Replacements in a minibinder against a squalene cyclase N-terminal domain-containing protein

The target is a bacterial squalene cyclase N-terminal domain-containing protein.

Target sequence: MSPCTTHQLIGVKFIQERQCDTLVAANELEVALLEDIERQLTIDPRMGDVYIQRAMMLMISGAYDTIKPVWIQRILDQQLADGSWTNFDPLFPVGGDRFFGFSYFFLDIREPKANFHTTAQAIYLMALSVASYSDMRQN

Starting binder sequence: MDDWNDDLFKRMRKALAKFFVVPFPDDDDSEDFEKLFSALSDGDEEEIEEIVELAGRLVRGAL

The predicted pose of the binder on its target:
Amino acid sequence: MSPCTTHQLIGVKFIQERQCDTLVAANELEVALLEDIERQLTIDPRMGDVYIQRAMMLMISGAYDTIKPVWIQRILDQQLADGSWTNFDPLFPVGGDRFFGFSYFFLDIREPKANFHTTAQAIYLMALSVASYSDMRQN
Amino acid sequence: MDDWNDDLFKRMRKALAKFFVVPFPDDDDSEDFEKLFSALSDGDEEEIEEIVELAGRLVRGAL
């Protein structure tokens, strides 16, 4: 399972934001990409950059009924003490501050550390979620 | 989001507050910090939209 689907959806959202001549085709592709992203979140539990990006893109696309609370809870559980997120999914400790775990789709041994890209996506996801929830409650 | 509960959203607001405390500058920017905490606590749509815009700029800079 590759991050290509989320990158394609990012491109679709840019087309839609600019309201280009290909808007109808972009909307149809969006539906297919959202279905693929939902499947990927369901079957690929590896936490990190791509997992968070998948959830973020569902929120950006307005797919509110698709997003499961457990996906958000898992992301929240991974916030580091300094408020950031890491692009590493630790499985078990191996000594010191190091863990055996996943970095993307590779197994590795490392100390989980703040990752700017992963953190920005998590923060955007949380901000969009709060804004959308507040709006829905006031209606 | 129908199956989302208030506790989940409280956790998300706390996560945003935790992050934005860390990246904000010194005491001279505390007014903006207080505005963000107030918006996160009270659900002020204008301040929440500013947080969304700031977060969106961070994501675009990271992509």
């Amino acid at each position: 399972m590759s991050p290509c689907t989320t990158h394609q959806l990012i491109g679709v959202k840019f087309i839609q934001e600019r309201q280009c001549d290909t808007l109808v085709a972009a909307n149809e592709l969006e539906v297919a990409l959202l279905e693929d992203i939902e499947r990927q979140l369901t079957i690929d539990p590896r936490m990190g950059d791509v997992y968070i990006q998948r959830a973020m893109m569902l929120m950006i696309s307005g797919a509110y009924d698709t997003i499961k609370p457990v996906w958000i809870q898992r992301i929240l559980d991974q916030q580091l003490a300094d408020g950031s997120w890491t692009n590493f999914d630790p499985l078990f400790p191996v000594g010191g501050d190091r863990f055996f775990g996943f970095s993307y789709f590779f197994l590795d041994i490392r100390e989980p550390k703040a990752n700017f890209h992963t953190t920005a996506q998590a923060i955007y996801l949380m901000a969009l979620s709060v804004a959308s929830y507040s709006d829905m409650r006031q209606n | 989001m129908d199956d989302w509960n208030d506790d989940l959203f409280k956790r998300m607001r706390k996560a945003l507050a935790k992050f934005f405390v860390v990246p904000f500058p010194d005491d001279d920017d505390s007014e903006d910090f207080e505005k963000l905490f107030s918006a996160l606590s009270d659900g002020d749509e204008e301040e929440i939209e500013e947080i969304v815009e700031l977060a969106g700029r961070l994501v675009r800079g990271a992509l």

All structures and binding outcomes described here are computed predictions rather than measurements.

Design 1. K14R+V59Y changes helices 1 and 3 of the starting binder, which is the first baseline. K14 has no lasting contact with the target, while V59 rests against target M56, A120 and Y124. The modelled interface improves, and this design becomes the baseline. R14 also stays free of the target. Y59 keeps target M56 and Y124 and reaches Q121, while binder L58 takes up the contact with A120. The aromatic ring plausibly covers this partly polar patch better than valine, although neither replacement is tested alone.

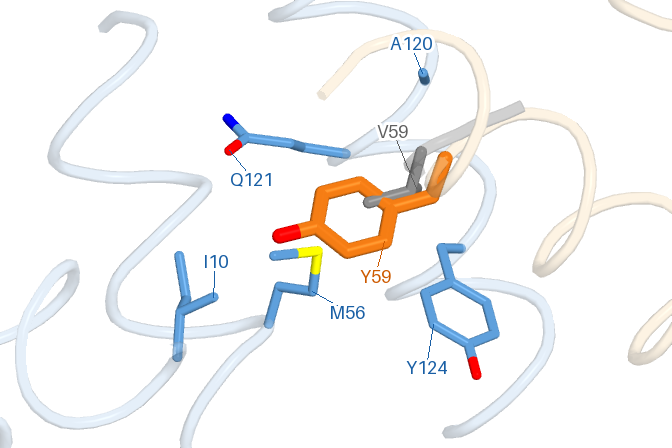
V59Y among target I10, M56, A120, Q121 and Y124, with the old side chain in gray, the new one in orange and target residues in blue. Dashes in these pictures mark polar contacts in a single prediction; the text goes by what most predictions agree on, which may be fewer bonds.

Design 2. In F20L+A62M, the original phenylalanine in helix 1 touches target I123, and the alanine at the end of helix 3 touches target F116 and H117. The modelled interface deteriorates, so the baseline stands. L20 loses I123, M62 adds target A120, and binder F19 loses target G83. Leucine may lack the reach of the ring, or methionine may crowd the end of the helix.

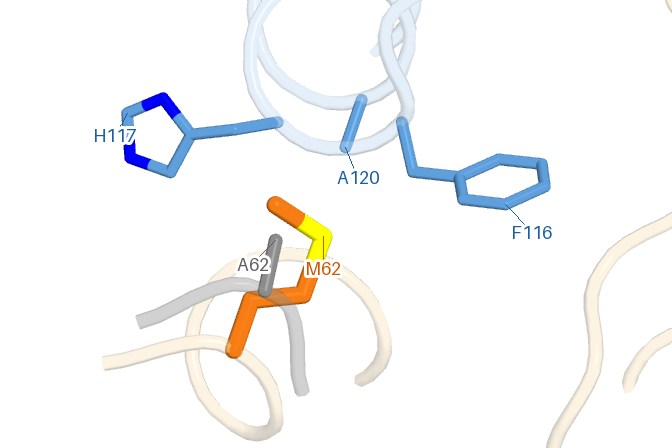
A62M beside target F116, H117 and A120.

Design 3. W4M+F19I replaces two aromatic residues. W4, in the binder's opening loop, lies against target I67, P69, I72, S129 and Y133, and F19, in helix 1, meets target G83, T119 and I123. The result is a poorer modelled interface, and neither replacement is kept. M4 retains only Y133 and I19 only I123. Binder L16 and K18 also lose contacts, though L8 and F24 gain some. The smaller side chains probably cover less of these largely nonpolar surfaces, but their separate effects are unknown.

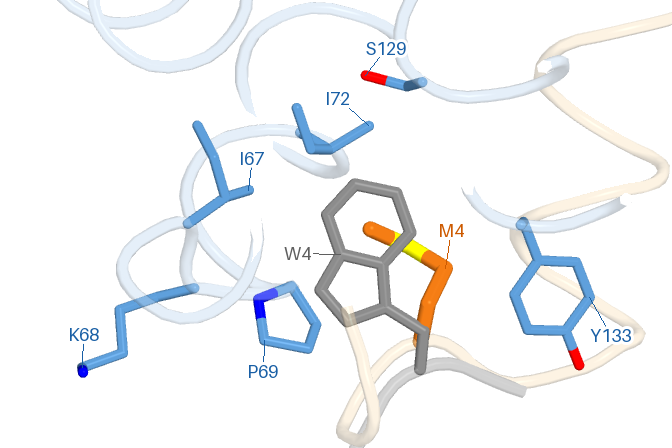
W4M with target I67, K68, P69, I72, S129 and Y133.

Design 4. N5D puts a negative charge in the opening loop, where the asparagine only grazes target Y133. The modelled interface is essentially unchanged, and the baseline keeps N5. D5 makes no lasting contact. A backbone hydrogen bond between binder M1 and target Y64 disappears, as does a close approach of like charges between binder D2 and target D65, so the two effects may offset each other.

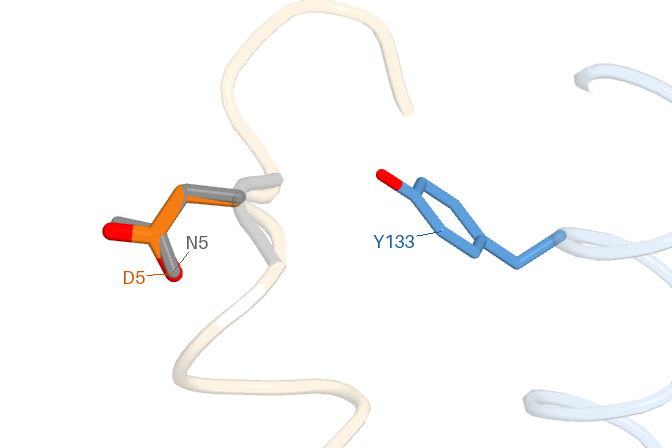
N5D near target Y133.

Design 5. F19I+E45L alters the ring that meets target G83, T119 and I123, along with a helix 3 glutamate that touches target Q138 and lies near the like-charged D135. The modelled interface deteriorates sharply, and the pair is discarded. The binder cannot be placed reliably on the target, so there are no new contacts to interpret. F19I is shared with design 3, which casts suspicion on the loss of the ring without excluding an effect of E45L.

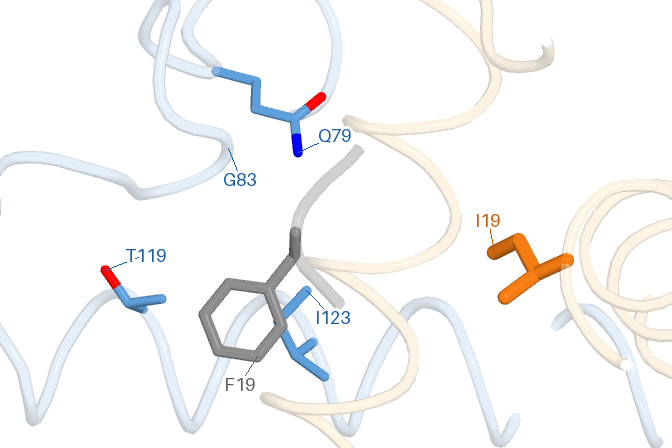
F19I overlaid on the baseline pose, with target Q79, G83, T119 and I123.

Design 6. K18F+V52E affects helices 1 and 3. K18 lies along target loop residues Q79, A81 and G83 and hydrogen-bonds to the backbone of L80, while V52 contacts target A127. A large deterioration of the modelled interface follows, leaving the baseline in place. F18 touches target A81, D82 and G83 without the hydrogen bond, E52 shifts to target L128, and binder F19 loses G83. Placing a carboxylate against a nonpolar helix face is a likely cost, though the change at position 18 may contribute.

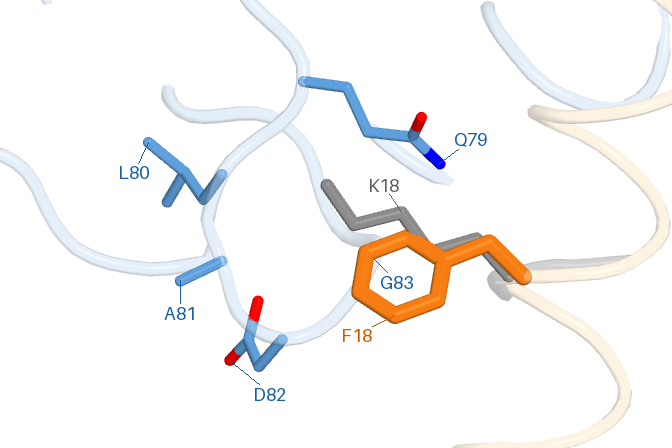
K18F along the target loop from Q79 to G83.

Design 7. D6K+R11H replaces two charged residues in helix 1. D6 hydrogen-bonds to target Y133 and forms a salt bridge with R137; R11 touches target L76 and forms a salt bridge with D77. The modelled interface holds about level, and the pair is not adopted. K6 has no lasting contact, whereas H11 keeps L76 and hydrogen-bonds to target Q73, which binder L8 now touches too. Either the salt bridges add little, as is common for exposed ion pairs, or the Q73 contacts compensate for them.

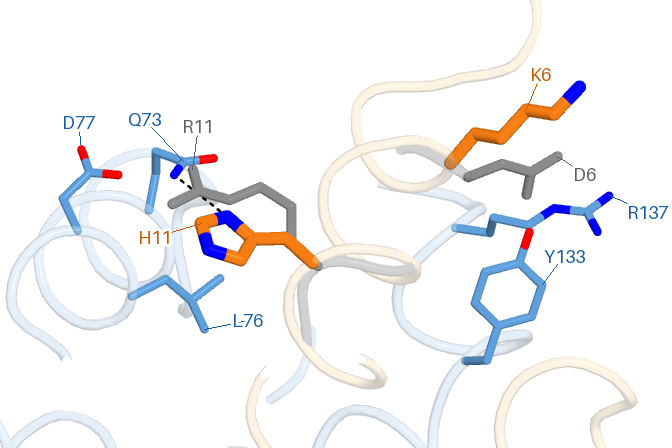
R11H and D6K with target Q73, L76, D77, Y133 and R137.

Design 8. I48F enlarges a helix 3 residue that rests on target A131. There is no appreciable change in the modelled interface, so I48 stays. F48 spreads over target A127, V130 and A131. The site appears to have room for a ring, but the wider contact brings no predicted benefit.

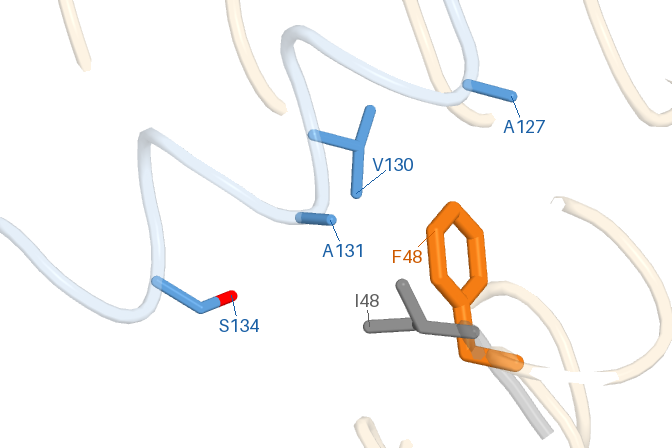
I48F facing target A127, V130, A131 and S134.

Design 9. K18A shortens the lysine that touches target Q79, A81 and G83 and hydrogen-bonds to the L80 backbone. The modelled interface remains much the same, and the baseline is retained. A18 only brushes the target loop, and binder D6 gains a backbone hydrogen bond to target Y133. The lysine's contacts therefore seem dispensable, which suggests that design 6 suffers from the added ring or the glutamate more than from the missing hydrogen bond.

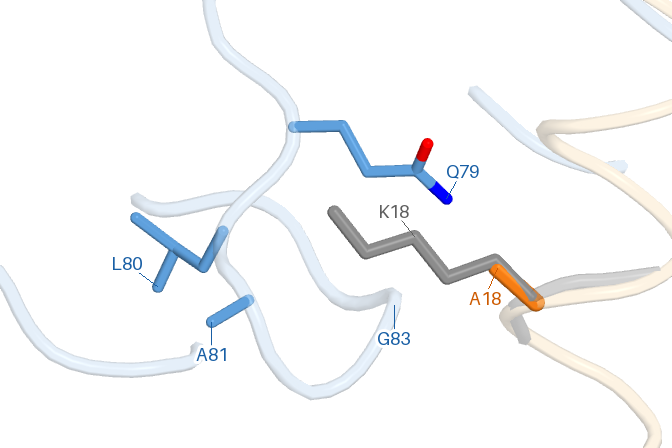
K18A next to target Q79, L80, A81 and G83.

Design 10. A15G+F19L changes adjacent turns of helix 1. A15 makes a backbone hydrogen bond to target Q79, and F19 sits against target G83, T119 and I123. The modelled interface deteriorates severely, and both replacements are dropped. No dependable binding arrangement emerges, so contacts cannot explain the result. Glycine tends to destabilize helices, which could compound the removal of the aromatic ring.

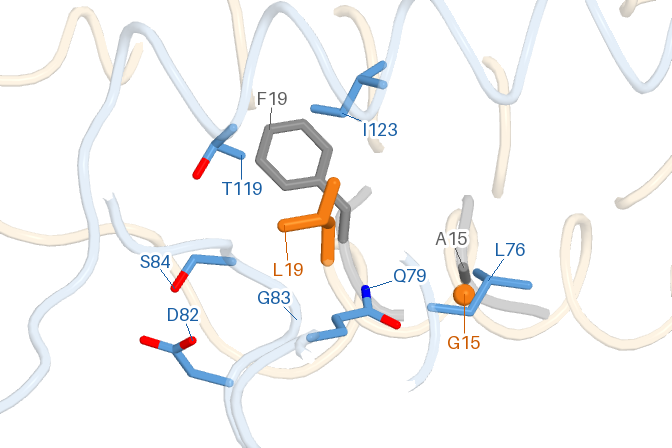
F19L and A15G with target L76, Q79, D82, G83, S84, T119 and I123.

Design 11. F19L+G61A again replaces the ring at target G83, T119 and I123, now together with a helix 3 glycine that only skims target F116. This combination worsens the modelled interface and is not carried forward. A61 remains marginal, while L19 keeps G83 and I123 but loses T119. Binder K18 also loses its hold on target L80 and A81. Every pairing that removes F19 has fared worse, suggesting that its ring spans the gap between target loop and helix better than a branched aliphatic side chain.

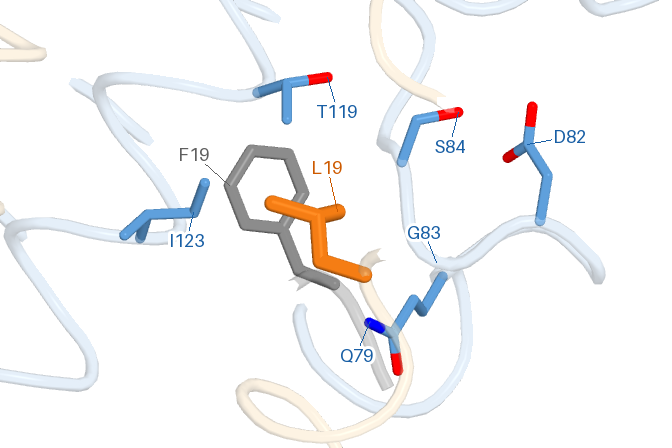
F19L among target Q79, D82, G83, S84, T119 and I123.

Design 12. D3L+A55L introduces leucines in the opening loop, where D3 touches target P69, and in helix 3, where A55 lies against target I123 and Y124. The modelled interface deteriorates, and the baseline stays. L3 hardly reaches P69, and L55 keeps only Y124. Binder M1 loses contacts with target Y64, S132 and Y133, while binder W4 and F9 gain others. Leucine may be too large for position 55, but the shifts around the opening loop could also be responsible.

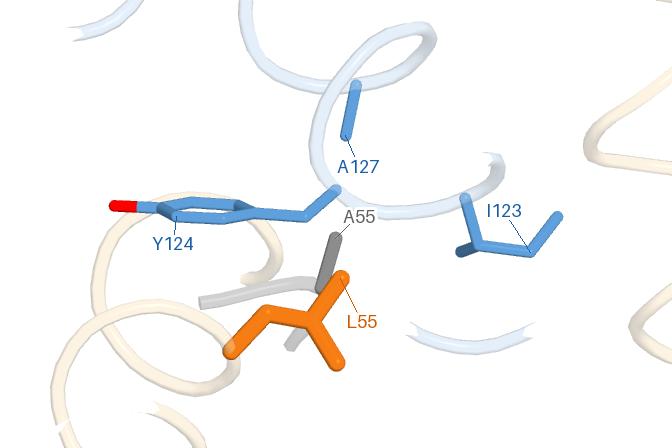
A55L against target I123, Y124 and A127.

Design 13. R11H+G56K replaces the arginine that touches target L76 and pairs with D77, and a helix 3 glycine in faint contact with target Y124. With this pair the modelled interface improves, giving a new baseline. H11 hydrogen-bonds to target Q73, binder L8 gains contact with Q73, and K56 lies against Y124. Lysine's long aliphatic stem suits an aromatic surface, and it favors a helix more than glycine does. Since the earlier pairing with R11H is neutral, G56K is a plausible source of the gain, but no design isolates it.

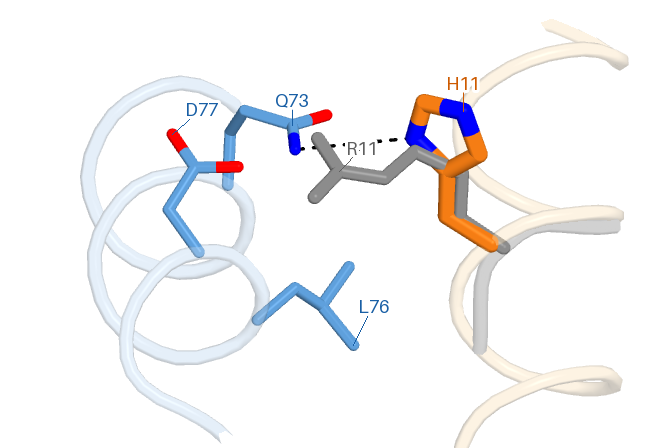
R11H beside target Q73, L76 and D77.

Design 14. A55R places a long, charged side chain where the helix 3 alanine meets target I123 and Y124. The modelled interface deteriorates greatly, and A55 is retained. The prediction gives no trustworthy placement of the binder and hence no new contacts. Together with design 12, this suggests that the helices approach too closely here to accommodate a large side chain, and burying a charge would add to the cost.

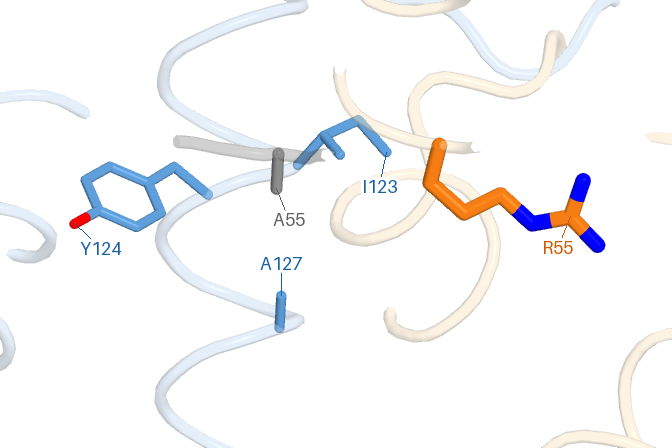
A55R overlaid on the baseline pose, with target I123, Y124 and A127.

Design 15. A62F adds a ring at the end of helix 3, where alanine contacts target F116 and H117. The outcome is a much poorer modelled interface, and the replacement is set aside. F62 keeps both contacts and adds target A120, but binder L58 loses F116. As may be the case with methionine in design 2, the extra bulk probably disturbs the seating of the helix even while it touches more of the target.

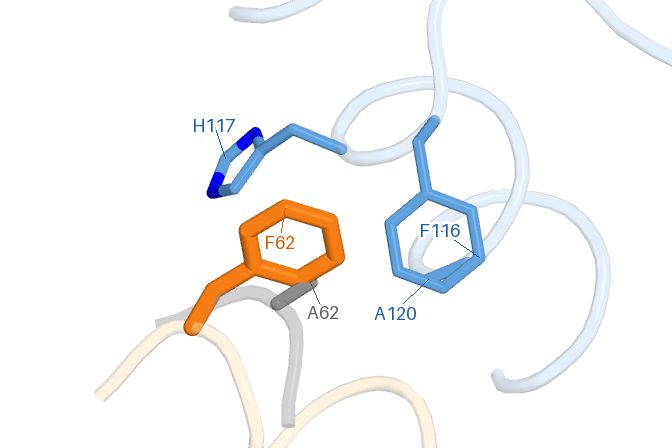
A62F with target F116, H117 and A120.

Design 16. V22N makes a residue polar in the loop after helix 1, where valine has no lasting target contact. The modelled interface improves, and the replacement joins the baseline. N22 does not engage the target either. Elsewhere, binder W4 gains target M59, binder H11 gains target L76 and binder F24 gains target A81, while binder M1 loses its backbone hydrogen bond with target Y64. The effect is presumably indirect, perhaps through a loop shape that asparagine adopts more readily than valine.

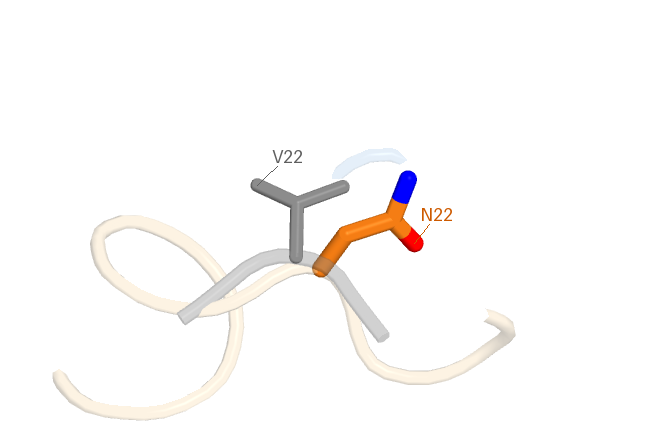
V22N in the binder, with no target residue near enough to be drawn.

Design 17. E45I+A62F changes two well-separated sites in helix 3. E45 has no lasting target contact in the current baseline, and A62 touches target F116 and H117. The modelled interface deteriorates markedly, so neither replacement is kept. I45 reaches target Q138, and F62 retains F116 and H117. Binder L58 loses target A120, and binder P25 takes the place of F24 at target A81. A62F causes a large loss on its own in design 15 and is probably sufficient here, leaving the effect of E45I unresolved.

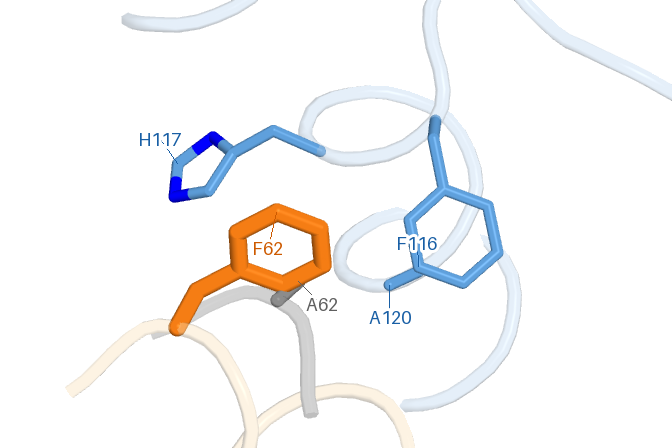
A62F facing target F116, H117 and A120.

The best design overall is design 16, which carries R11H+K14R+V22N+G56K+V59Y. Its modelled interface is far better than that of the starting binder and is predicted with confidence.

Final binder sequence: MDDWNDDLFKHMRRALAKFFVNPFPDDDDSEDFEKLFSALSDGDEEEIEEIVELAKRLYRGAL

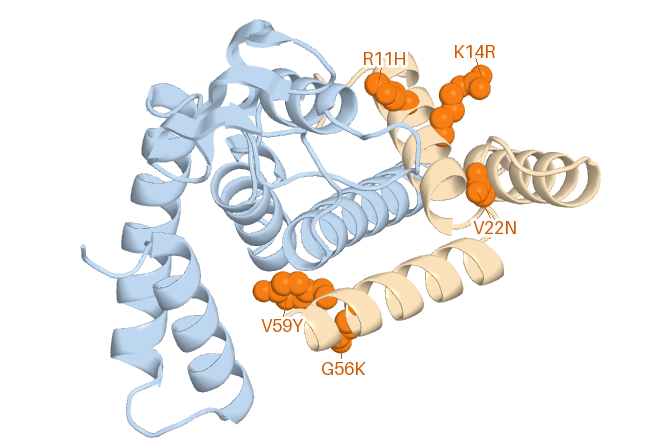
The whole final complex, with the target in pale blue, the binder in pale orange and side chains that differ from the start as orange spheres.

The predictions favor a largely nonpolar interface built from the binder's opening loop and helices 1 and 3. Binder W4, L8 and M12 cover the target surface around P69, I72 and L76, binder M1 and F9 meet target Y133, and binder L16, F19 and F20 gather around target I123. Aromatic residues appear preferable at binder positions 4, 20 and especially 19, although all of that evidence comes from paired replacements. The roles of M1, L8, F9, M12 and L16 rest on their contacts alone.

Along helix 3, the predictions favor a nonpolar valine at position 52, small alanines at 55 and 62, and lysine at 56 and tyrosine at 59 against target Y124, with the last two each introduced as part of a pair. Histidine at binder position 11 offers a hydrogen bond to target Q73, and asparagine at 22 helps without direct contact. The starting salt bridges and the K18 side chain seem less important, and position 48 accepts isoleucine or phenylalanine. The changes to avoid, on these predictions, are added bulk at 55 or 62, loss of the ring at 19 and, less certainly, a charge at 52 or glycine at 15.